Mutating an antibody Fv against AlpA

The target was AlpA, a putative DNA-binding transcriptional regulator from Hyphomicrobiales.

Target sequence: MNYHPELPASGFVTPQWVKRRYSISNSTMYSWLAQDYLPKTYRVGPRAVRFRVEDIREFEAKLLSAGKEG

Starting Fv, with each chain numbered sequentially: VH: QVQLQQWGAGLLKPSETLSLTCAVYGVSSKIFAWYWIRQPPGKGLEWIGEIWGNGFTRYNPSLKSRVTISVDTSKNQFSLKLSSVTAADTAVYYCARRDFRLGSGGLTPTEIWGQGTMVTVSS VL: DIQMTQSPSSLSASVGDRVTITCRASQSIDNSLNWYQQKPGKAPKLLIYAASRLSSGVPSRFSGSGSGTDFTLTISSLQPEDFATYYCQQDDDGSYTFGQGTKLEIK

Predicted starting complex, target first:
Amino acid sequence: MNYHPELPASGFVTPQWVKRRYSISNSTMYSWLAQDYLPKTYRVGPRAVRFRVEDIREFEAKLLSAGKEG
Amino acid sequence: QVQLQQWGAGLLKPSETLSLTCAVYGVSSKIFAWYWIRQPPGKGLEWIGEIWGNGFTRYNPSLKSRVTISVDTSKNQFSLKLSSVTAADTAVYYCARRDFRLGSGGLTPTEIWGQGTMVTVSS
Amino acid sequence: DIQMTQSPSSLSASVGDRVTITCRASQSIDNSLNWYQQKPGKAPKLLIYAASRLSSGVPSRFSGSGSGTDFTLTISSLQPEDFATYYCQQDDDGSYTFGQGTKLEIK
Repeated sequence: MNYHPELPASGFVTPQWVKRRYSISNSTMYSWLAQDYLPKTYRVGPRAVRFRVEDIREFEAKLLSAGKEG
Repeated sequence: QVQLQQWGAGLLKPSETLSLTCAVYGVSSKIFAWYWIRQPPGKGLEWIGEIWGNGFTRYNPSLKSRVTISVDTSKNQFSLKLSSVTAADTAVYYCARRDFRLGSGGLTPTEIWGQGTMVTVSS
Repeated sequence: DIQMTQSPSSLSASVGDRVTITCRASQSIDNSLNWYQQKPGKAPKLLIYAASRLSSGVPSRFSGSGSGTDFTLTISSLQPEDFATYYCQQDDDGSYTFGQGTKLEIK
């Protein structure tokens, strides 16, 4: 099932979760990370990074307020 | 409603520089990307390059040495320059914009395209 | 560059038919695959993004499936307005390669 996954109450989410949640490509996610558009990641292994749920929640709150036209 | 309009010279001589501009009108998202895509007559689509609202740019490797993409944020305009054109650059050139909106199921893109500009490079 | 190969190059079908068009990537692109519809003289229109998600305003008879290297666009009940050329496009590695297109003719 490839539903838009819900944000967990706490903890970390994977890059795959972010791509699925936002329906963005791998290259789009990379470009957003490179330009500090997404929250910073935490490296948990040689090829493994994670996003903090709290940072994702803050990012989504900012998106909701920025998407309003007034 | 978001709309794109594009303009620029449609007839060029070999070695000239192609210059096209695209503008967005209407309500826009803060998360967006601009694209240039071209289509030679009777053929398929070829991506040229992109620029995101956060400044990230990327070009098709096959065109990278000749392509410049720029943004004028004060006018909401997105421009393409392609230098040293030849007959192989004859195509319809499209600008496109993908806006992202956060909804209950995550970010959803809305993509709109300009009307296209036929560019002919004379022999 | 990631190469995208569509199959078939063209096909004819009748109104009401179920139509499938396939796209194969030369390397895994996860679900970073878009489908576009282009009618003659018009700009392309995004139908499907992220392999399986419908773009806004696209009729539910369109669906996409697949991940990795093999992807399918399905039209469950073909309508007269579905005459067009269909393109897949990968957006995984930033080269944004398109397939060569599939021309759908309606009998």

All structures and binding effects here, however plausible, were computed rather than measured.

Trial 1. Heavy K30->P replaced a CDR-H1 lysine that lay against target A66. Judged against the starting design, the first reference, the variant's predicted hold was looser. It could not be placed on the target reliably, so the contacts offered no explanation.

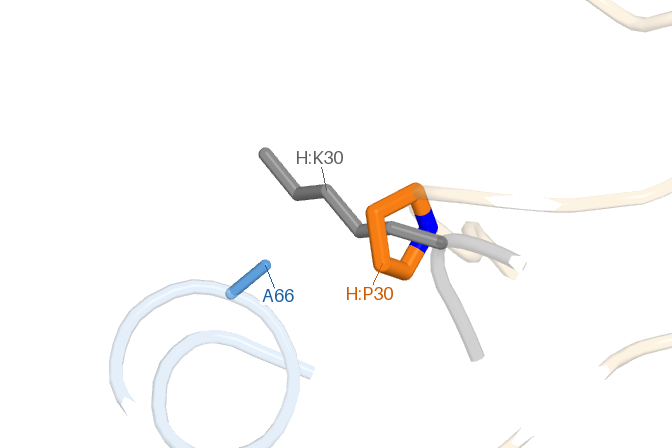
Heavy K30->P beside target A66, with the old side chain gray, the new one orange and target residues blue. Each close-up shows one of several predicted models, with close polar atoms joined by dashes; a bond that most other predictions lack is treated as absent in the text.

Trial 2. Heavy K30->I, heavy I31->R and light D30->K came together. Heavy K30 had touched target A66, heavy I31 had nestled against target W32, Y37 and L63, and light D30 had hydrogen-bonded to target Q16 and paired with R20. Predicted affinity went down, and no dependable pose emerged. Putting a charge in a hydrophobic patch and reversing a salt-bridging charge were both plausible causes.

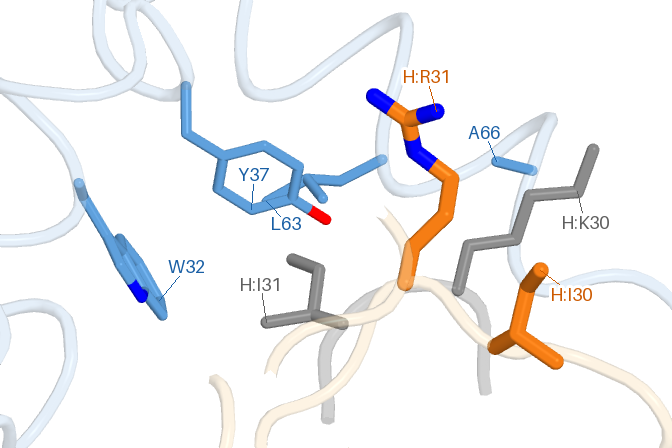
Heavy I31->R and K30->I, overlaid on the reference pose, with target W32, Y37, L63 and A66.

Trial 3. Heavy L107->Q changed a CDR-H3 leucine touching target Y22 and W32, while light S32->D changed a CDR-L1 serine that met target S25 and hydrogen-bonded to the N26 backbone. Modelling suggested the pair made the binder more potent at binding, and it became the reference. Heavy Q107 retained only Y22. Light D32 kept the serine's contacts and added a salt bridge to target K19, a likely contributor, though neither mutation was tried alone.

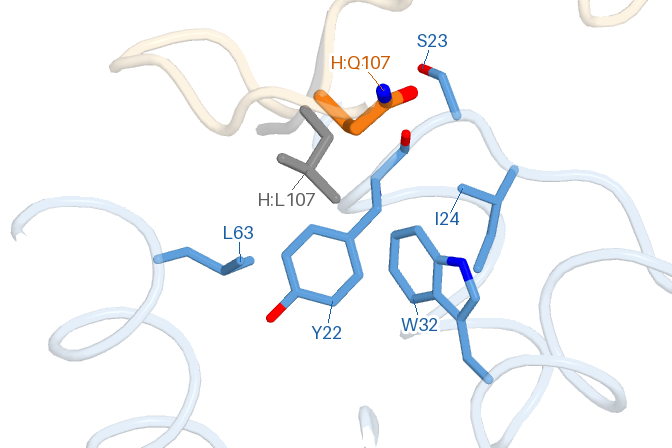
Heavy L107->Q with target Y22, S23, I24, W32 and L63.

Trial 4. Light D92->H and light Y96->K altered CDR-L3, where the D92 backbone had hydrogen-bonded to target N26 and S27, and Y96 had rested on target S27. Computed affinity increased, and both were carried forward. Light H92 kept backbone bonds to both residues and also leaned against N26, while light K96 only grazed S27. Heavy R58 gained hydrogen bonds to S27 as light D91 and D93 each lost one. The added packing or this exchange of partners may have helped.

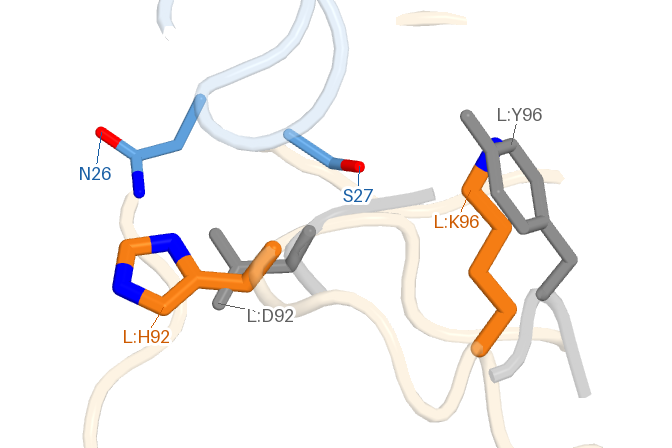
Light D92->H and Y96->K with target N26 and S27.

Trial 5. Heavy N54->D swapped a CDR-H2 amide hydrogen-bonded to target Q35, and light H92->T removed the ring beside target N26. Against the reference, the modelled hold was far looser. Heavy D54 still touched Q35 but lost the bond, possibly because aspartate's side chain cannot donate one. Light T92 kept its backbone bonds without the packing, and heavy R58 lost a bond to target S27. Either mutation could have been responsible.

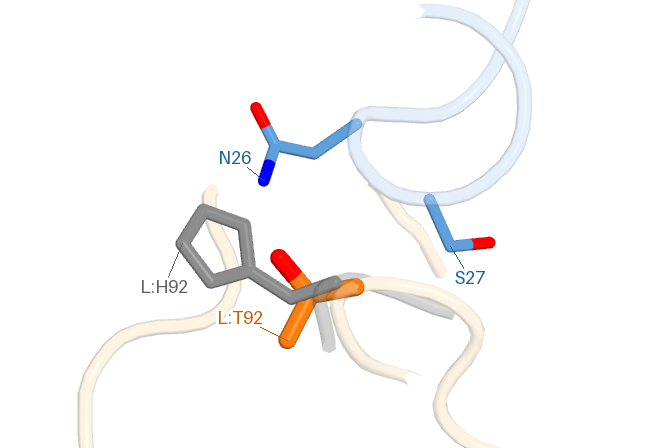
Light H92->T with target N26 and S27.

Trial 6. Heavy N54->F, heavy F56->Y and light D91->I were combined. Heavy N54 had bonded to target Q35, heavy F56 had covered target S31, A34 and Q35, and light D91 had bonded to target S25 and S27. Predicted affinity fell sharply, with no trustworthy pose. Two polar side chains had become nonpolar, which may have left their partners unsatisfied.

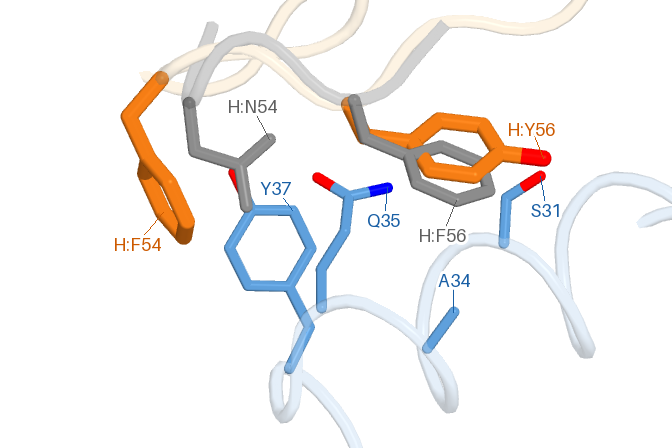
Heavy F56->Y and N54->F, overlaid on the reference pose, with target S31, A34, Q35 and Y37.

Trial 7. Heavy R58->Y replaced an arginine hydrogen-bonded to target S27 and S31, and light D32->S reverted the partner of target K19. The variant was predicted to bind much less potently than the reference. Its placement was uncertain, but serine could not have kept the salt bridge, and tyrosine lacked arginine's multiple donors.

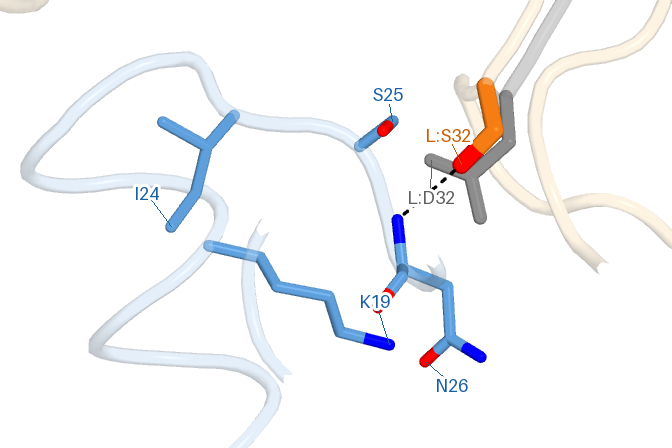
Light D32->S with target K19, I24, S25 and N26.

Trial 8. Heavy R58->Y again changed the partner of target S27 and S31, now alongside heavy Q107->I at a position touching target Y22. Expected affinity decreased. Heavy I107 gained a backbone bond to Y22 and reached target W32, but heavy Y58 made no lasting contact, and heavy F56 and L102 lost some packing. Those losses apparently outweighed the gains.

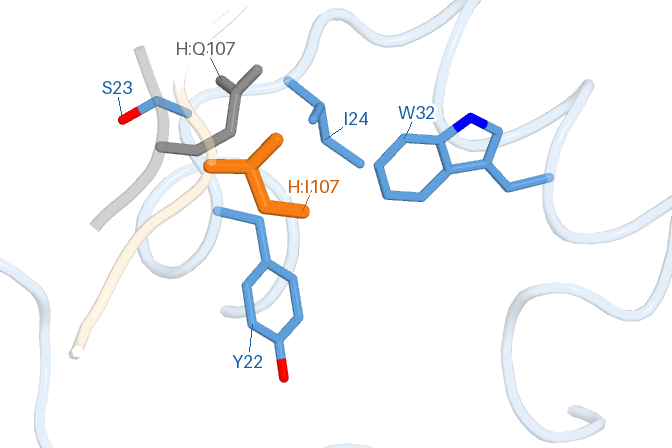
Heavy Q107->I with target Y22, S23, I24 and W32.

Trial 9. Heavy K30->P, N54->R and G106->I went in together. Heavy K30 had only brushed target A66, heavy N54 had bonded to target Q35, and heavy G106 had no persistent contact. The predicted hold was firmer, making this the new reference. Heavy P30 sat against target L63, A66 and G67. Heavy R54 bonded to Q35, including its backbone, and lay along target Y37, while heavy I106 reached target H4, R21 and Y22. The broader contact probably compensated for heavy R58 losing its bonds to target S27. Proline alone had fared worse in trial 1, so it either depended on context or was carried by the other mutations.

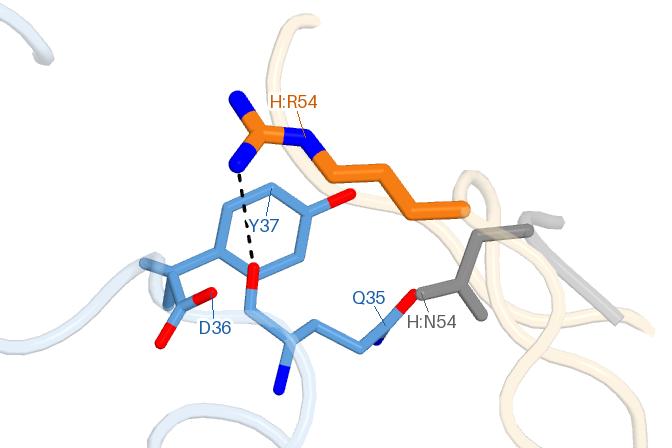
Heavy N54->R with target Q35, D36 and Y37.

Trial 10. Light D32->Y, D91->T and D93->H changed, respectively, the salt bridge to target K19, a hydrogen-bond partner of target S25, and a residue skimming target S27. Predicted affinity dropped steeply. The Fv docked differently, with light Y32 at target E58, K62 and K68, light T91 hardly touching, and light H93 making no stable contact. Removing three carboxylates probably undid the light chain's polar anchoring.

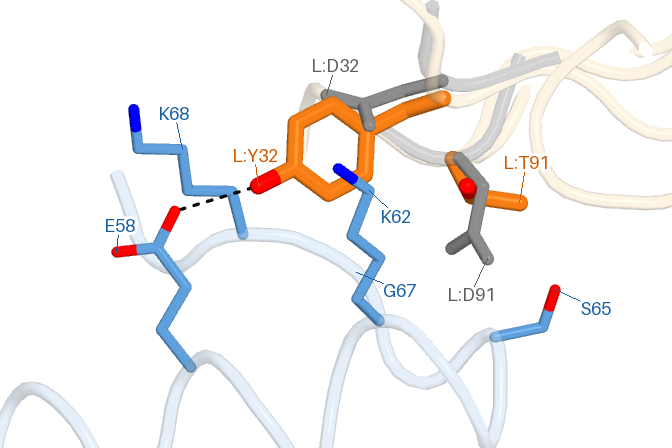
Light D32->Y and D91->T, with the reference overlaid on the variant's pose, beside target E58, K62, S65, G67 and K68.

Trial 11. Heavy F32->H changed a CDR-H1 residue with no regular target contact. The variant was modelled as about equally potent at binding, and the reference stayed. The histidine also made no lasting contact, and elsewhere two hydrogen bonds appeared while some packing disappeared, perhaps cancelling out.

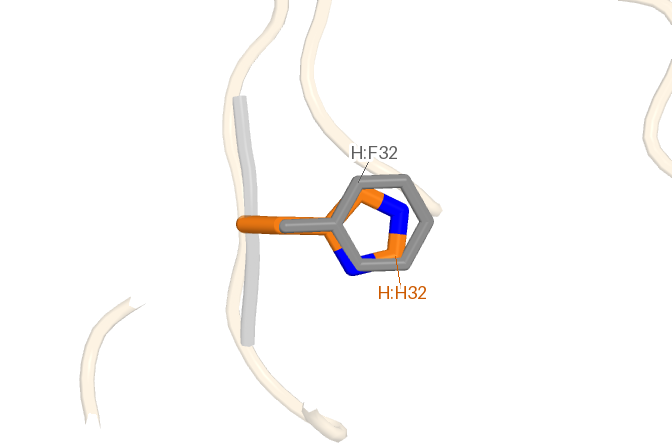
Heavy F32->H, with no target residue close enough to draw.

Trial 12. Heavy G103->I added a branched side chain at a CDR-H3 position that had no consistent target contact. Computed affinity increased, and the variant became the reference. The isoleucine made no steady contact either, but heavy Q107 gained a bond to the target Y22 backbone and light S52 one to target Y3, while heavy I106 left Y22. The benefit was presumably indirect, perhaps from restricting a flexible loop.

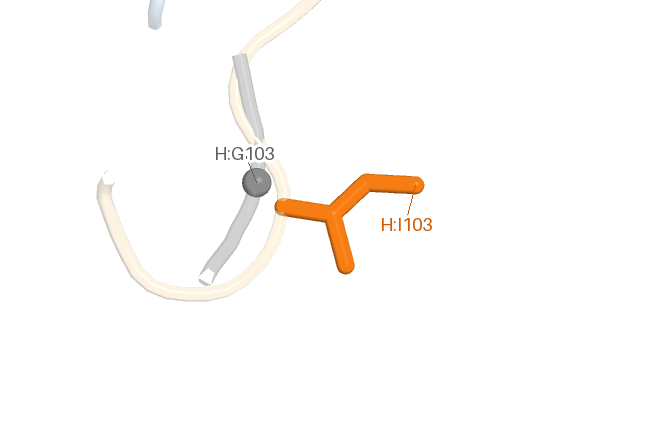
Heavy G103->I, with no target residue within drawing range.

Trial 13. Heavy I31->P replaced the residue set among target W32, Y37, F59 and L63, and light Y49->V shortened a framework residue touching target S23. Compared with the reference, the predicted hold was much looser. Heavy P31 reached only W32 and Y37, and light V49 lost contact. The pose shifted, and heavy R54 and Q107 each lost a hydrogen bond. Both replacements may have been too small to seat the Fv as before.

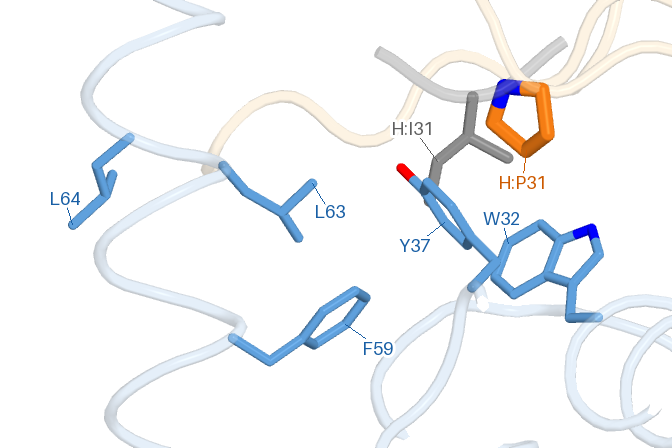
Heavy I31->P with target W32, Y37, F59, L63 and L64.

Trial 14. Heavy G55->I, light D32->S and light A50->G came together. The heavy G55 backbone had bonded to target Q35, light D32 had paired with target K19, and light A50 had just grazed target Y3 and S23. Predicted affinity went down heavily, and the docking was unreliable. Losing the carboxylate was again a suspect, as was straining CDR-H2 by replacing its glycine.

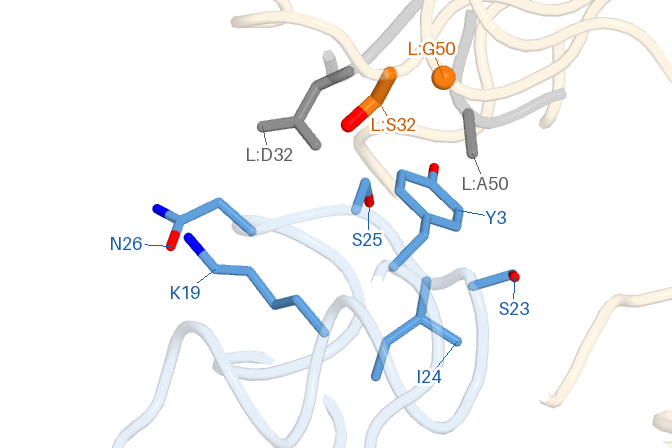
Light D32->S and A50->G with target Y3, K19, S23, I24, S25 and N26.

Trial 15. Heavy I106->S changed a residue resting on target H4, and light D32->Y changed the aspartate contacting target K19, S25 and N26. The pair was predicted to make binding far weaker than the reference's. Heavy S106 hydrogen-bonded to H4, and light Y32 bonded to the target I24 backbone. However, K19 lost its salt bridges to both light D32 and light D30, which the new contacts seemingly could not replace.

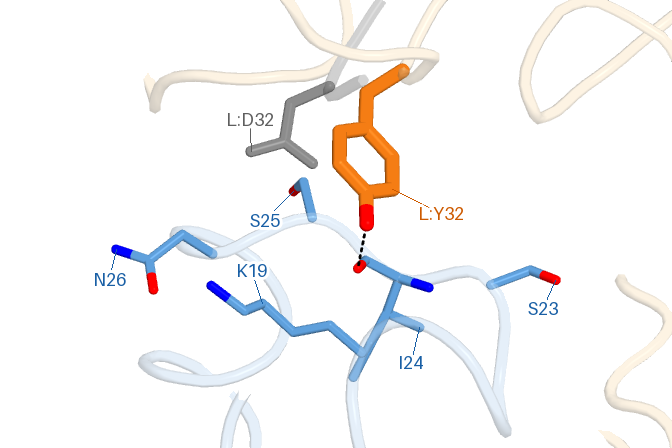
Light D32->Y with target K19, S23, I24, S25 and N26.

Trial 16. Heavy W52->L, light D91->N and light H92->S were combined. Heavy W52 had spanned target T28, S31, W32 and Q35, hydrogen-bonding to S31, while the two light residues had held target S25 through S27. Modelled affinity decreased greatly, and no convincing pose was found. Losing two rings and a charge plausibly weakened both chains' grip.

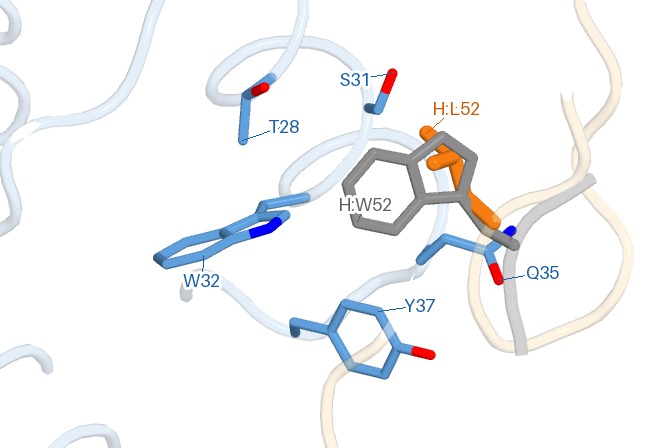
Heavy W52->L, overlaid on the reference pose, with target T28, S31, W32, Q35 and Y37.

The best design overall came from trial 12 and was predicted to bind far better than the start, with a confidently modelled interface. It carried heavy K30->P, N54->R, G103->I, G106->I and L107->Q, plus light S32->D, D92->H and Y96->K.

Final sequence: VH: QVQLQQWGAGLLKPSETLSLTCAVYGVSSPIFAWYWIRQPPGKGLEWIGEIWGRGFTRYNPSLKSRVTISVDTSKNQFSLKLSSVTAADTAVYYCARRDFRLISGIQTPTEIWGQGTMVTVSS VL: DIQMTQSPSSLSASVGDRVTITCRASQSIDNDLNWYQQKPGKAPKLLIYAASRLSSGVPSRFSGSGSGTDFTLTISSLQPEDFATYYCQQDHDGSKTFGQGTKLEIK

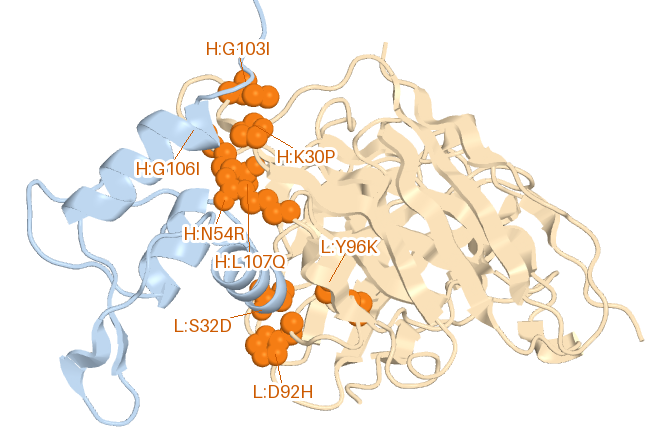
The final complex, with the target pale blue, the binder pale orange and the changed side chains as orange spheres.

The predictions favored nonpolar cover for the target's hydrophobic face: heavy I31 at W32, Y37, F59 and L63, heavy W52 and F100 around T28 and W32, and heavy P30 and L102 at L64. Near target Q35, they favored a residue able to donate hydrogen bonds at heavy 54, with heavy R58 bonding to target S27 and S31. In CDR-H3, the preferred design had heavy I106 at target H4, heavy Q107 at target Y22, and isoleucine rather than glycine at heavy 103, the only improvement isolated to one mutation.

On the light chain, the predictions favored carboxylates at 30 and 32 facing target K19, with D91 and H92 holding target S25 through S27. They disfavored every variant that replaced light D32, light D91, heavy I31, heavy W52 or heavy R58. Those mutations always came with others, so the case for avoiding each remained an inference.